# Substitutions in a minibinder against a nucleotidyltransferase family protein

The target is a nucleotidyltransferase family protein from an Armatimonadota bacterium.

Target sequence: MNAVIRTFRELQAQGVIRAFALGGASALVFYTEPVLTYDLDFFIILDAPPDKPVSLQPIYEHFTRHGYSISGEQVLVGDAPVQVLVAYNPLVEEAVQNAIELPFNGETVPVLTPEYLLAIALQTNRHKDRERVRLLWQQASLDEAKLVDILTRHELLERWNHLKSQM

Starting binder: SMESVKKLLRAKPNGVFLVLFLESPEGKKIWEEVEKNSSSEKEAVERFVEAFVEIMKEIRKKQ

Co-folded model of the target and the binder:
């Protein structure tokens, strides 16, 4: 973990990325009872002009210079696969910008908040994402006012009310 | 062996984090203590998982 975080912090200091945070199912370790998790999902905001094609090549090259291998679109850090995901819309970008620093292994990890994890899963709306929404609602410590504000601004409140009525 | 321990940990809930913890200085210390005080590798693995779960509970309480 510390090597992965250090490498992302180097990319941030170099201006390759503006921000990064742990998200997806892997972030649930901080908020819920244990779930099966096989990889680490890191979301990034690229520091690039909005009219240029998106490329993760500089990020993968930086990891390989540290001796980490690439397998498909994953970076292998020891035995841990690391998935690098670009913030692909305004909700995910906002989520990464509002990530919180949480302790792990004597250092801190920037992690998406449970409200943003729920909002992103609700937006994606696959079967597994609805399961993640239910888990976060049942087990995470959520600021409901913050959640409602996020969902309203990103046009997700009606979908949330529908899903919540089924729980 | 360490590889057999990692295999057992990967199969647990939060398996990727259990392996990362085992590879850390703190995790190595805890592993040495539970291994020393356990009668089997399986028992040591279960105690190690319990230690990790308690650490994560404390982190969650601070939120």
């Amino acid at each position: 973990m510390n090597a992965v975080i250090r490498t992302f912090r180097e990319l941030q200091a170099q201006g390759v990325i503006r921000a990064f945070a742990l998200g997806g199912a892997s972030a649930l370790v901080f908020y819920t009872e244990p779930v099966l998790t096989y990889d680490l999902d890191f979301f990034i905001i690229l520091d690039a002009p909005p009219d240029k094609p998106v490329s993760l090549q500089p990020i993968y090259e930086h990891f390989t210079r540290h001796g980490y291998s690439i397998s498909g679109e994953q970076v292998l850090v020891g035995d841990a696969p690391v998935q690098v995901l670009v913030a692909y819309n305004p909700l995910v970008e906002e989520a990464v910008q509002n990530a919180i620093e949480l302790p792990f292994n004597g250092e801190t990890v920037p992690v998406l908040t449970p409200e943003y994890l729920l909002a992103i899963a609700l937006q994606t709306n696959r079967h597994k994402d609805r399961e993640r929404v239910r888990l976060l609602w049942q087990q995470a410590s959520l600021d409901e006012a913050k959640l409602v504000d996020i969902l309203t601004r990103h046009e997700l409140l009606e979908r949330w009310n529908h899903l919540k009525s089924q729980m | 062996s360490m590889e057999s321990v990692k295999k057992l940990l990967r199969a647990k809930p939060n398996g990727v984090f259990l392996v990362l913890f085992l590879e850390s200085p703190e995790g190595k210390k805890i592993w040495e203590e539970v291994e020393k005080n356990s009668s089997s590798e399986k028992e040591a693995v279960e105690r190690f998982v319990e230690a990790f779960v308690e650490i994560m509970k404390e982190i969650r309480k601070k939120q």

All structures and outcomes described here are computed predictions, and none comes from an experiment.

## E23N

The predicted affinity conferred by E23N exceeds that of the starting design. In binder helix 2, E23 places a negative charge near target D79, whereas the neutral N23 hydrogen-bonds to it. Replacing repulsion with a hydrogen bond probably explains the gain. Binder L20 also acquires packing against target F104 and a backbone hydrogen bond to N105, although binder N14 loses a hydrogen bond to the target's V35 backbone. This variant becomes the working design.

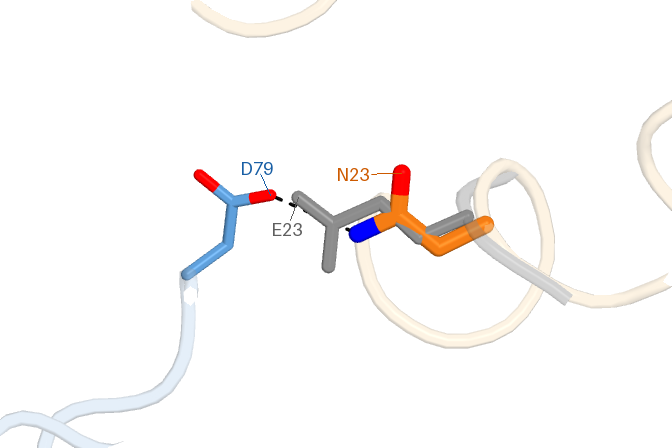
E23N beside target D79, with the old side chain in gray, the new one in orange and target residues in blue. Only one of the repeated predictions is pictured each time, with dashes for its possible hydrogen bonds; only those that persist from model to model count as bonds in the text.

## Q63S

The Q63S variant is predicted to bind more weakly than the working design. At the binder's C-terminus, Q63 hydrogen-bonds to the backbone of target F30 and rests against Y31 and L102. Serine only grazes F30 and L102, apparently too short to replace these interactions. Q63 stays.

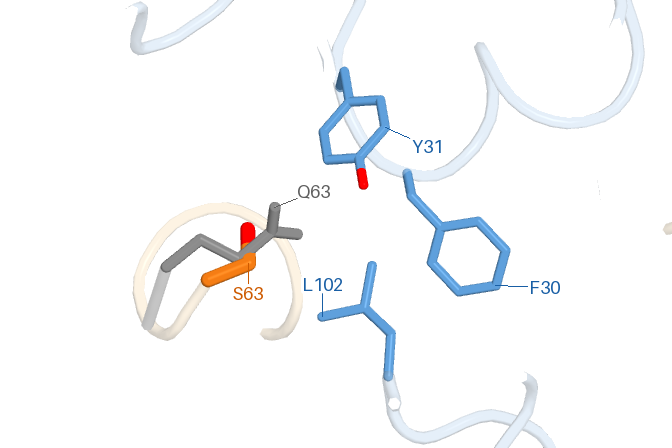
Q63S with target F30, Y31 and L102.

## V16W and R60H

Together, V16W and R60H are expected to weaken binding greatly. V16, in binder helix 2, lies against target T37 through L40 and A80, and its backbone hydrogen-bonds to that of T37. R60, in helix 4, contacts target F30 through E33. The variant yields no reliable binding geometry, and the loss cannot be assigned to either substitution. Both are discarded.

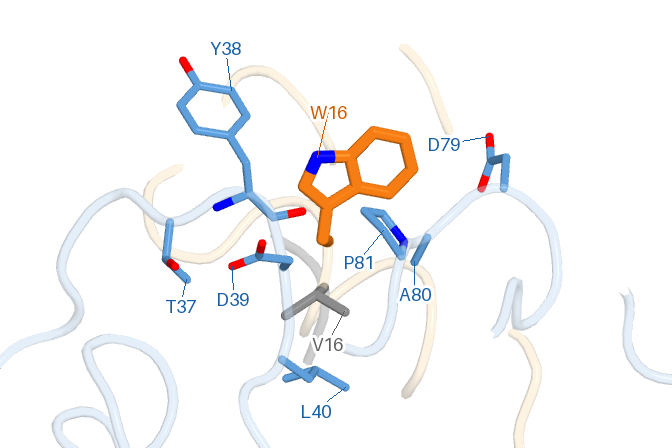
V16W with target T37, Y38, D39, L40, D79, A80 and P81.

## R60E

Within the binder, R60E sharply decreases predicted affinity. In the starting complex, arginine lies along target F30, Y31 and T32, hydrogen-bonds to the T32 backbone and forms a salt bridge with E33. With glutamate, the binder cannot be placed with confidence. A shorter side chain that cannot donate that hydrogen bond, and may repel E33, is a plausible cause. R60 is retained.

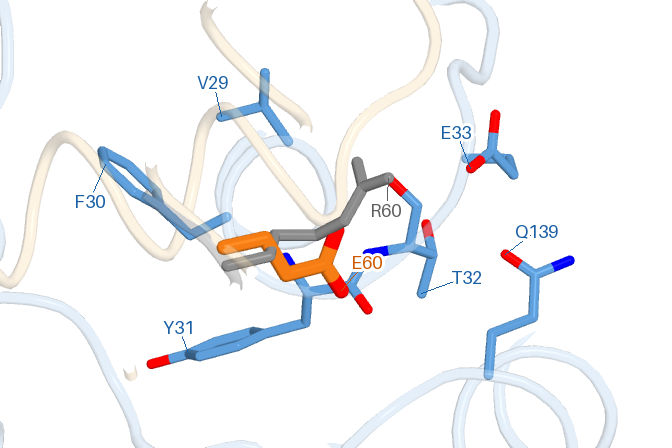
R60E, laid onto the earlier design's pose, with target V29, F30, Y31, T32, E33 and Q139.

## L20H

The modelled affinity conferred by L20H falls far below that of the working design. L20, in binder helix 2, sits against the nonpolar target residues M1, L40 and F104. The histidine variant has no dependable pose, which suggests that a rigid, polar ring suits this patch poorly. Leucine remains.

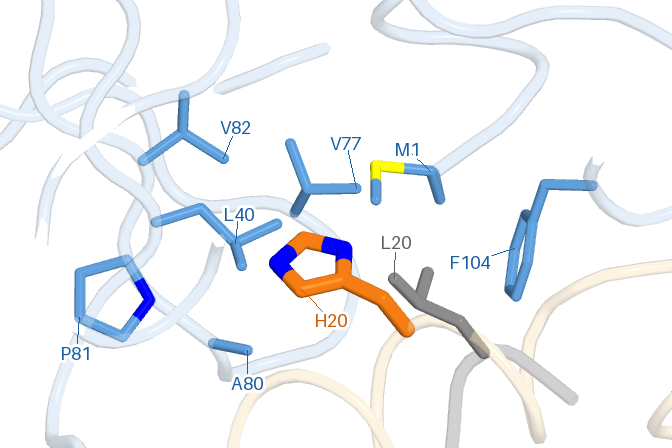
L20H with target M1, L40, V77, A80, P81, V82 and F104.

## F17V

For the F17V variant, computed binding is much weaker than that of the working design. From binder helix 2, the F17 ring touches target M1, L22, S26, V29, L40 and F104, a largely hydrophobic pocket. Valine probably leaves much of this space empty, and no convincing complex emerges. The substitution is dropped.

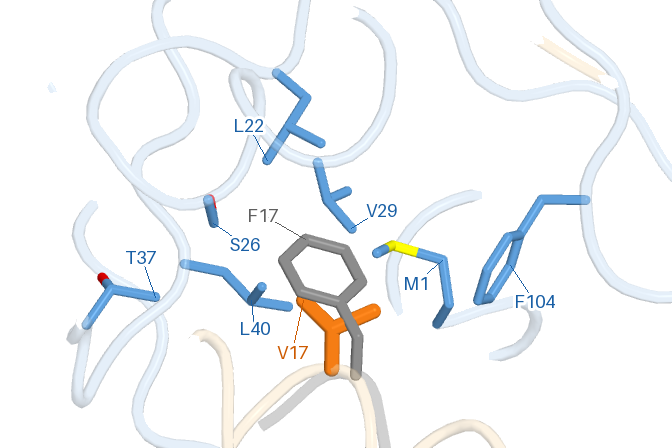
F17V with target M1, L22, S26, V29, T37, L40 and F104.

## L20V

L20V is expected to weaken binding. Valine keeps contact with target M1 but loses L40, F104 and the backbone hydrogen bond to N105. Elsewhere, binder N14 regains its hydrogen bond to the target's V35 backbone, while binder E3 comes near the like charge of target D79. Taken with L20H, this suggests that the position needs both leucine's reach and its nonpolar character. The working design is unchanged.

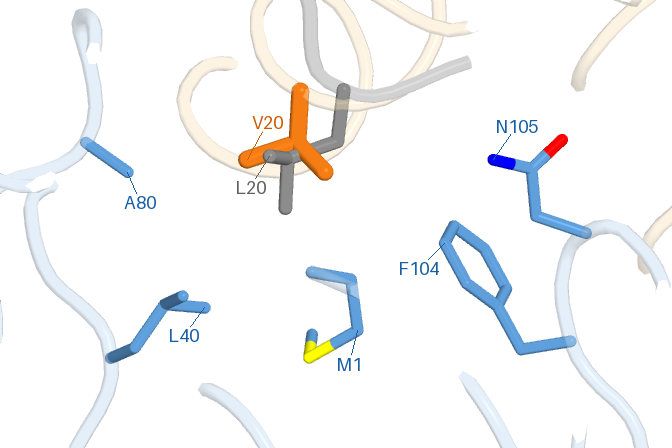
L20V with target M1, L40, A80, F104 and N105.

## V19K

In binder helix 2, V19K lowers predicted affinity. Valine rests against target D79. Lysine keeps this contact and adds a hydrogen bond to the D79 backbone, but forms no salt bridge. Meanwhile, binder R10 loses its own salt bridge to D79, and binder L20 disengages from target F104 and N105. These losses appear to outweigh the new bond, so V19 stays.

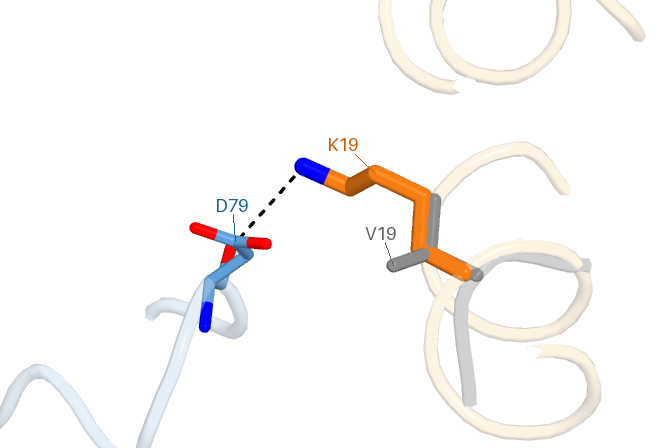
V19K with target D79.

## P13K

The predicted affinity conferred by P13K roughly equals that of the working design. In the loop before binder helix 2, proline and lysine both lie against target P34, V35 and L36. Lysine's aliphatic stem can presumably stand in for the proline ring. With no clear gain, P13 is kept.

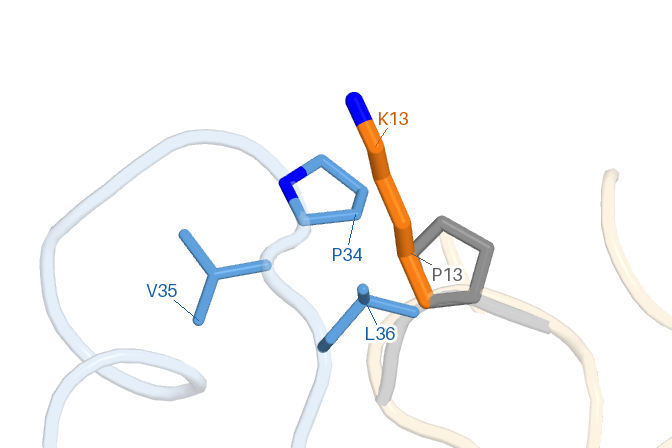
P13K with target P34, V35 and L36.

## V16Y

The V16Y variant is modelled as binding far more weakly than the working design. Valine fits against target T37 through L40 and A80 while the two backbones pair at T37. With tyrosine, no trustworthy arrangement is found. A bulky ring probably cannot fit where the chains approach so closely, which would also be consistent with the variant containing V16W. Valine is retained.

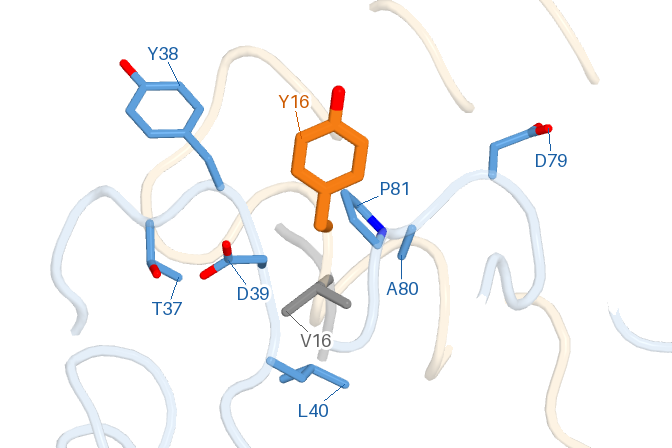
V16Y with target T37, Y38, D39, L40, D79, A80 and P81.

## A11K and V53Q

A11K and V53Q together are expected to strengthen binding. Position 11, in binder helix 1, only brushes target L36 as either alanine or lysine. In helix 4, V53 scarcely reaches target P34, whereas the longer Q53 packs against it. Binder N14 also recovers its hydrogen bond to the target's V35 backbone. Closer engagement of this target loop may explain the gain, but neither substitution is tested alone. Both join E23N in the working design.

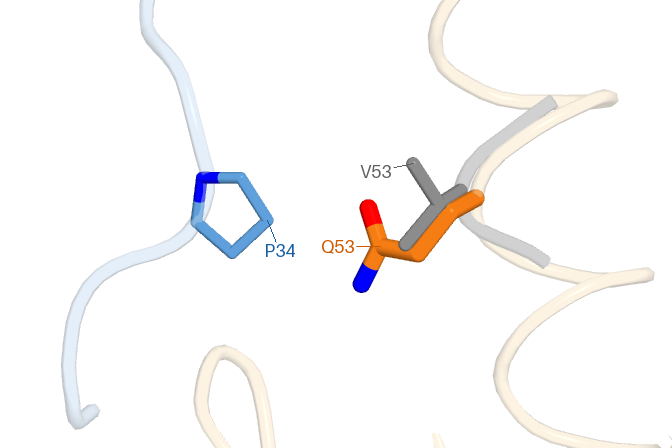
V53Q with target P34.

## N14Y and G15H

Within the binder, N14Y and G15H together greatly reduce predicted affinity. The loop residue N14 contacts target V29 and P34 and hydrogen-bonds to the V35 backbone through both its backbone and its side chain. Y14 keeps only the P34 contact. In helix 2, G15 skims target T37, and H15 merely skims T37 and Y38.

The backbone bond to target T37 passes from binder V16 to P13, which leaves target P34 and V35, and binder F21 meets target N105. Disrupted backbone pairing is a likely cause, though the substitutions' effects cannot be separated. Neither is kept.

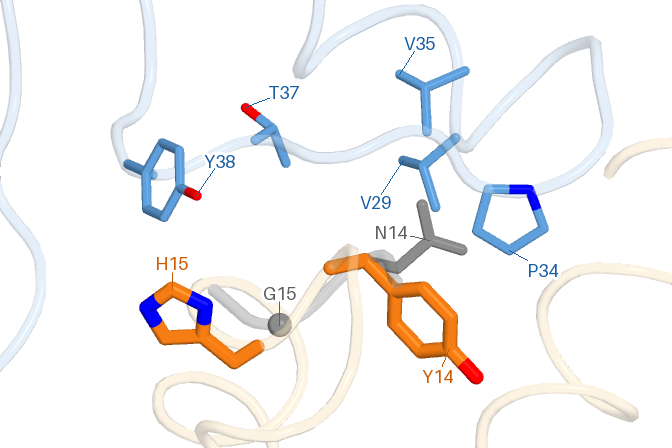
N14Y and G15H with target V29, P34, V35, T37 and Y38.

## F17V in the updated working design

With K11 and Q53 present, the computed affinity conferred by F17V again trails that of the working design by a wide margin. This time a pose is obtained, in which valine touches only target F104 out of the whole phenylalanine pocket. Binder V16 loses its backbone bond to target T37, and binder P13 and L20 lose target L36 and F104, respectively. New contacts from binder F21 and S24 to target N105 do not appear to compensate. F17 stays.

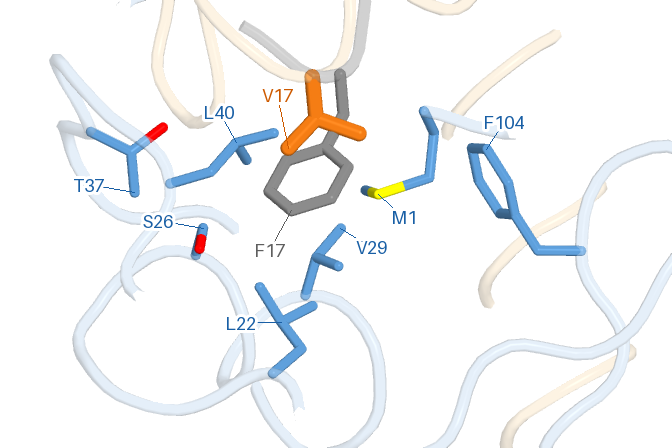
F17V with target M1, L22, S26, V29, T37, L40 and F104.

## F17I

Predicted binding of the F17I variant is much weaker than that of the working design. Isoleucine reaches target M1, S26, V29 and F104 but misses L22 and L40. Binder V16 loses both target L40 and its backbone bond to T37, while the other shifts resemble those with F17V. Hydrophobicity alone seems insufficient without the size and shape of the ring. The variant is set aside.

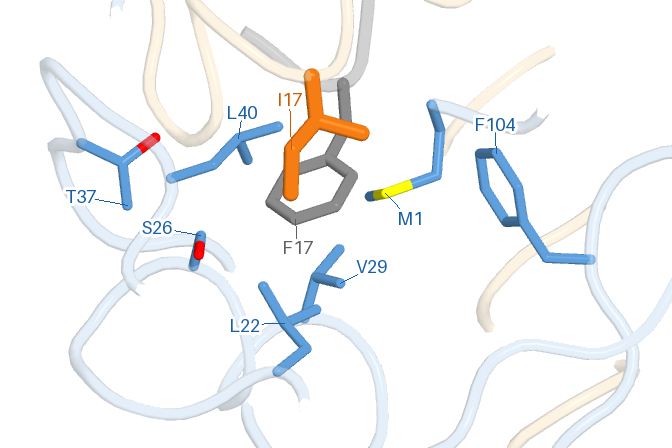
F17I with target M1, L22, S26, V29, T37, L40 and F104.

## V16L and Q53M

The V16L and Q53M pair is expected to weaken binding substantially. L16 keeps target D39 and L40 but loses Y38, A80 and all contact with T37, including the backbone bond. M53 packs against target P34, as glutamine does. Binder P13 and N14 also lose contacts along the target loop. Crowding at position 16 would agree with V16Y, but a contribution from Q53M cannot be excluded. Neither is carried forward.

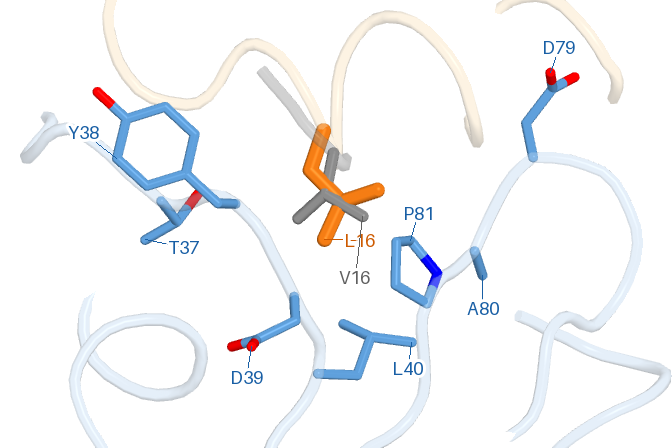
V16L with target T37, Y38, D39, L40, D79, A80 and P81.

## F17T

Within the binder, F17T decreases predicted affinity. The binder adopts a different pose, in which threonine lies outside the phenylalanine pocket, contacts target V86 and Y88, and hydrogen-bonds to the V86 backbone. The loss is smaller than with valine or isoleucine, but it concerns another binding mode and does not imply that threonine suits the pocket better. F17 is retained.

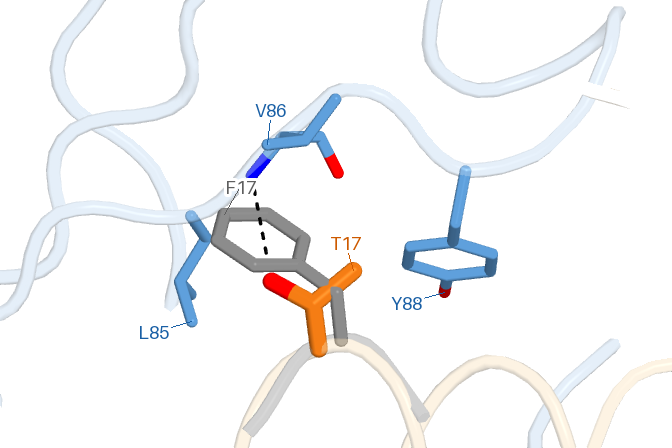
F17T, with the old binder laid onto the new pose, beside target L85, V86 and Y88.

## Final design

The best design overall carries A11K, E23N and V53Q. It is predicted to bind far more strongly than the starting design, and its interface is modelled with confidence.

Final binder: SMESVKKLLRKKPNGVFLVLFLNSPEGKKIWEEVEKNSSSEKEAVERFVEAFQEIMKEIRKKQ

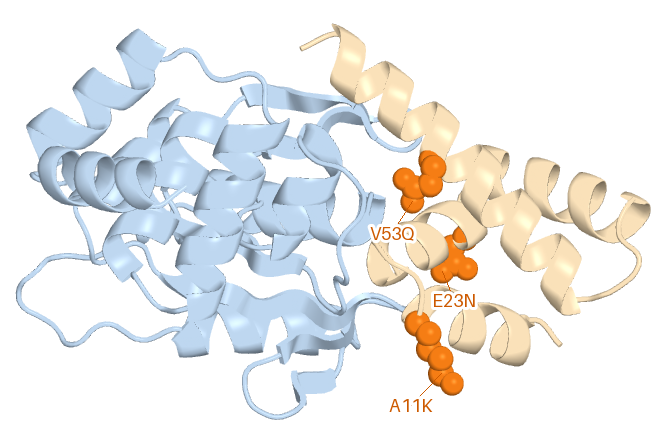
The final complex, with the target in pale blue, the binder in pale orange and side chains that differ from the start as orange spheres.

## What the predictions favor

The predictions favor a hydrophobic center, with binder F17 filling the pocket around target L22, V29, L40 and F104, and L20 covering the adjoining patch. Smaller or more polar replacements fare worse. Next to this center, binder N14 and a compact V16 pair with the target backbone at V35 and T37. Every variant that enlarges either residue loses predicted affinity, although only V16Y is tested alone. Position 13 accepts proline or lysine.

Around target F30 through T32, the models prefer long hydrogen-bond donors, namely binder R60 and Q63, and disfavor an acid at 60 or a short serine at 63. The final R60 bonds to the backbone of target V29 and T32 without the E33 salt bridge, so that bridge appears dispensable. Binder Q53, which reaches target P34, is favored in combination with K11.

Near target D79, the favored arrangement is a neutral hydrogen-bonding partner at binder position 23, with salt bridges from K6 and R10. The predictions argue against glutamate at 23, and against lysine at 19, which comes at the cost of existing contacts.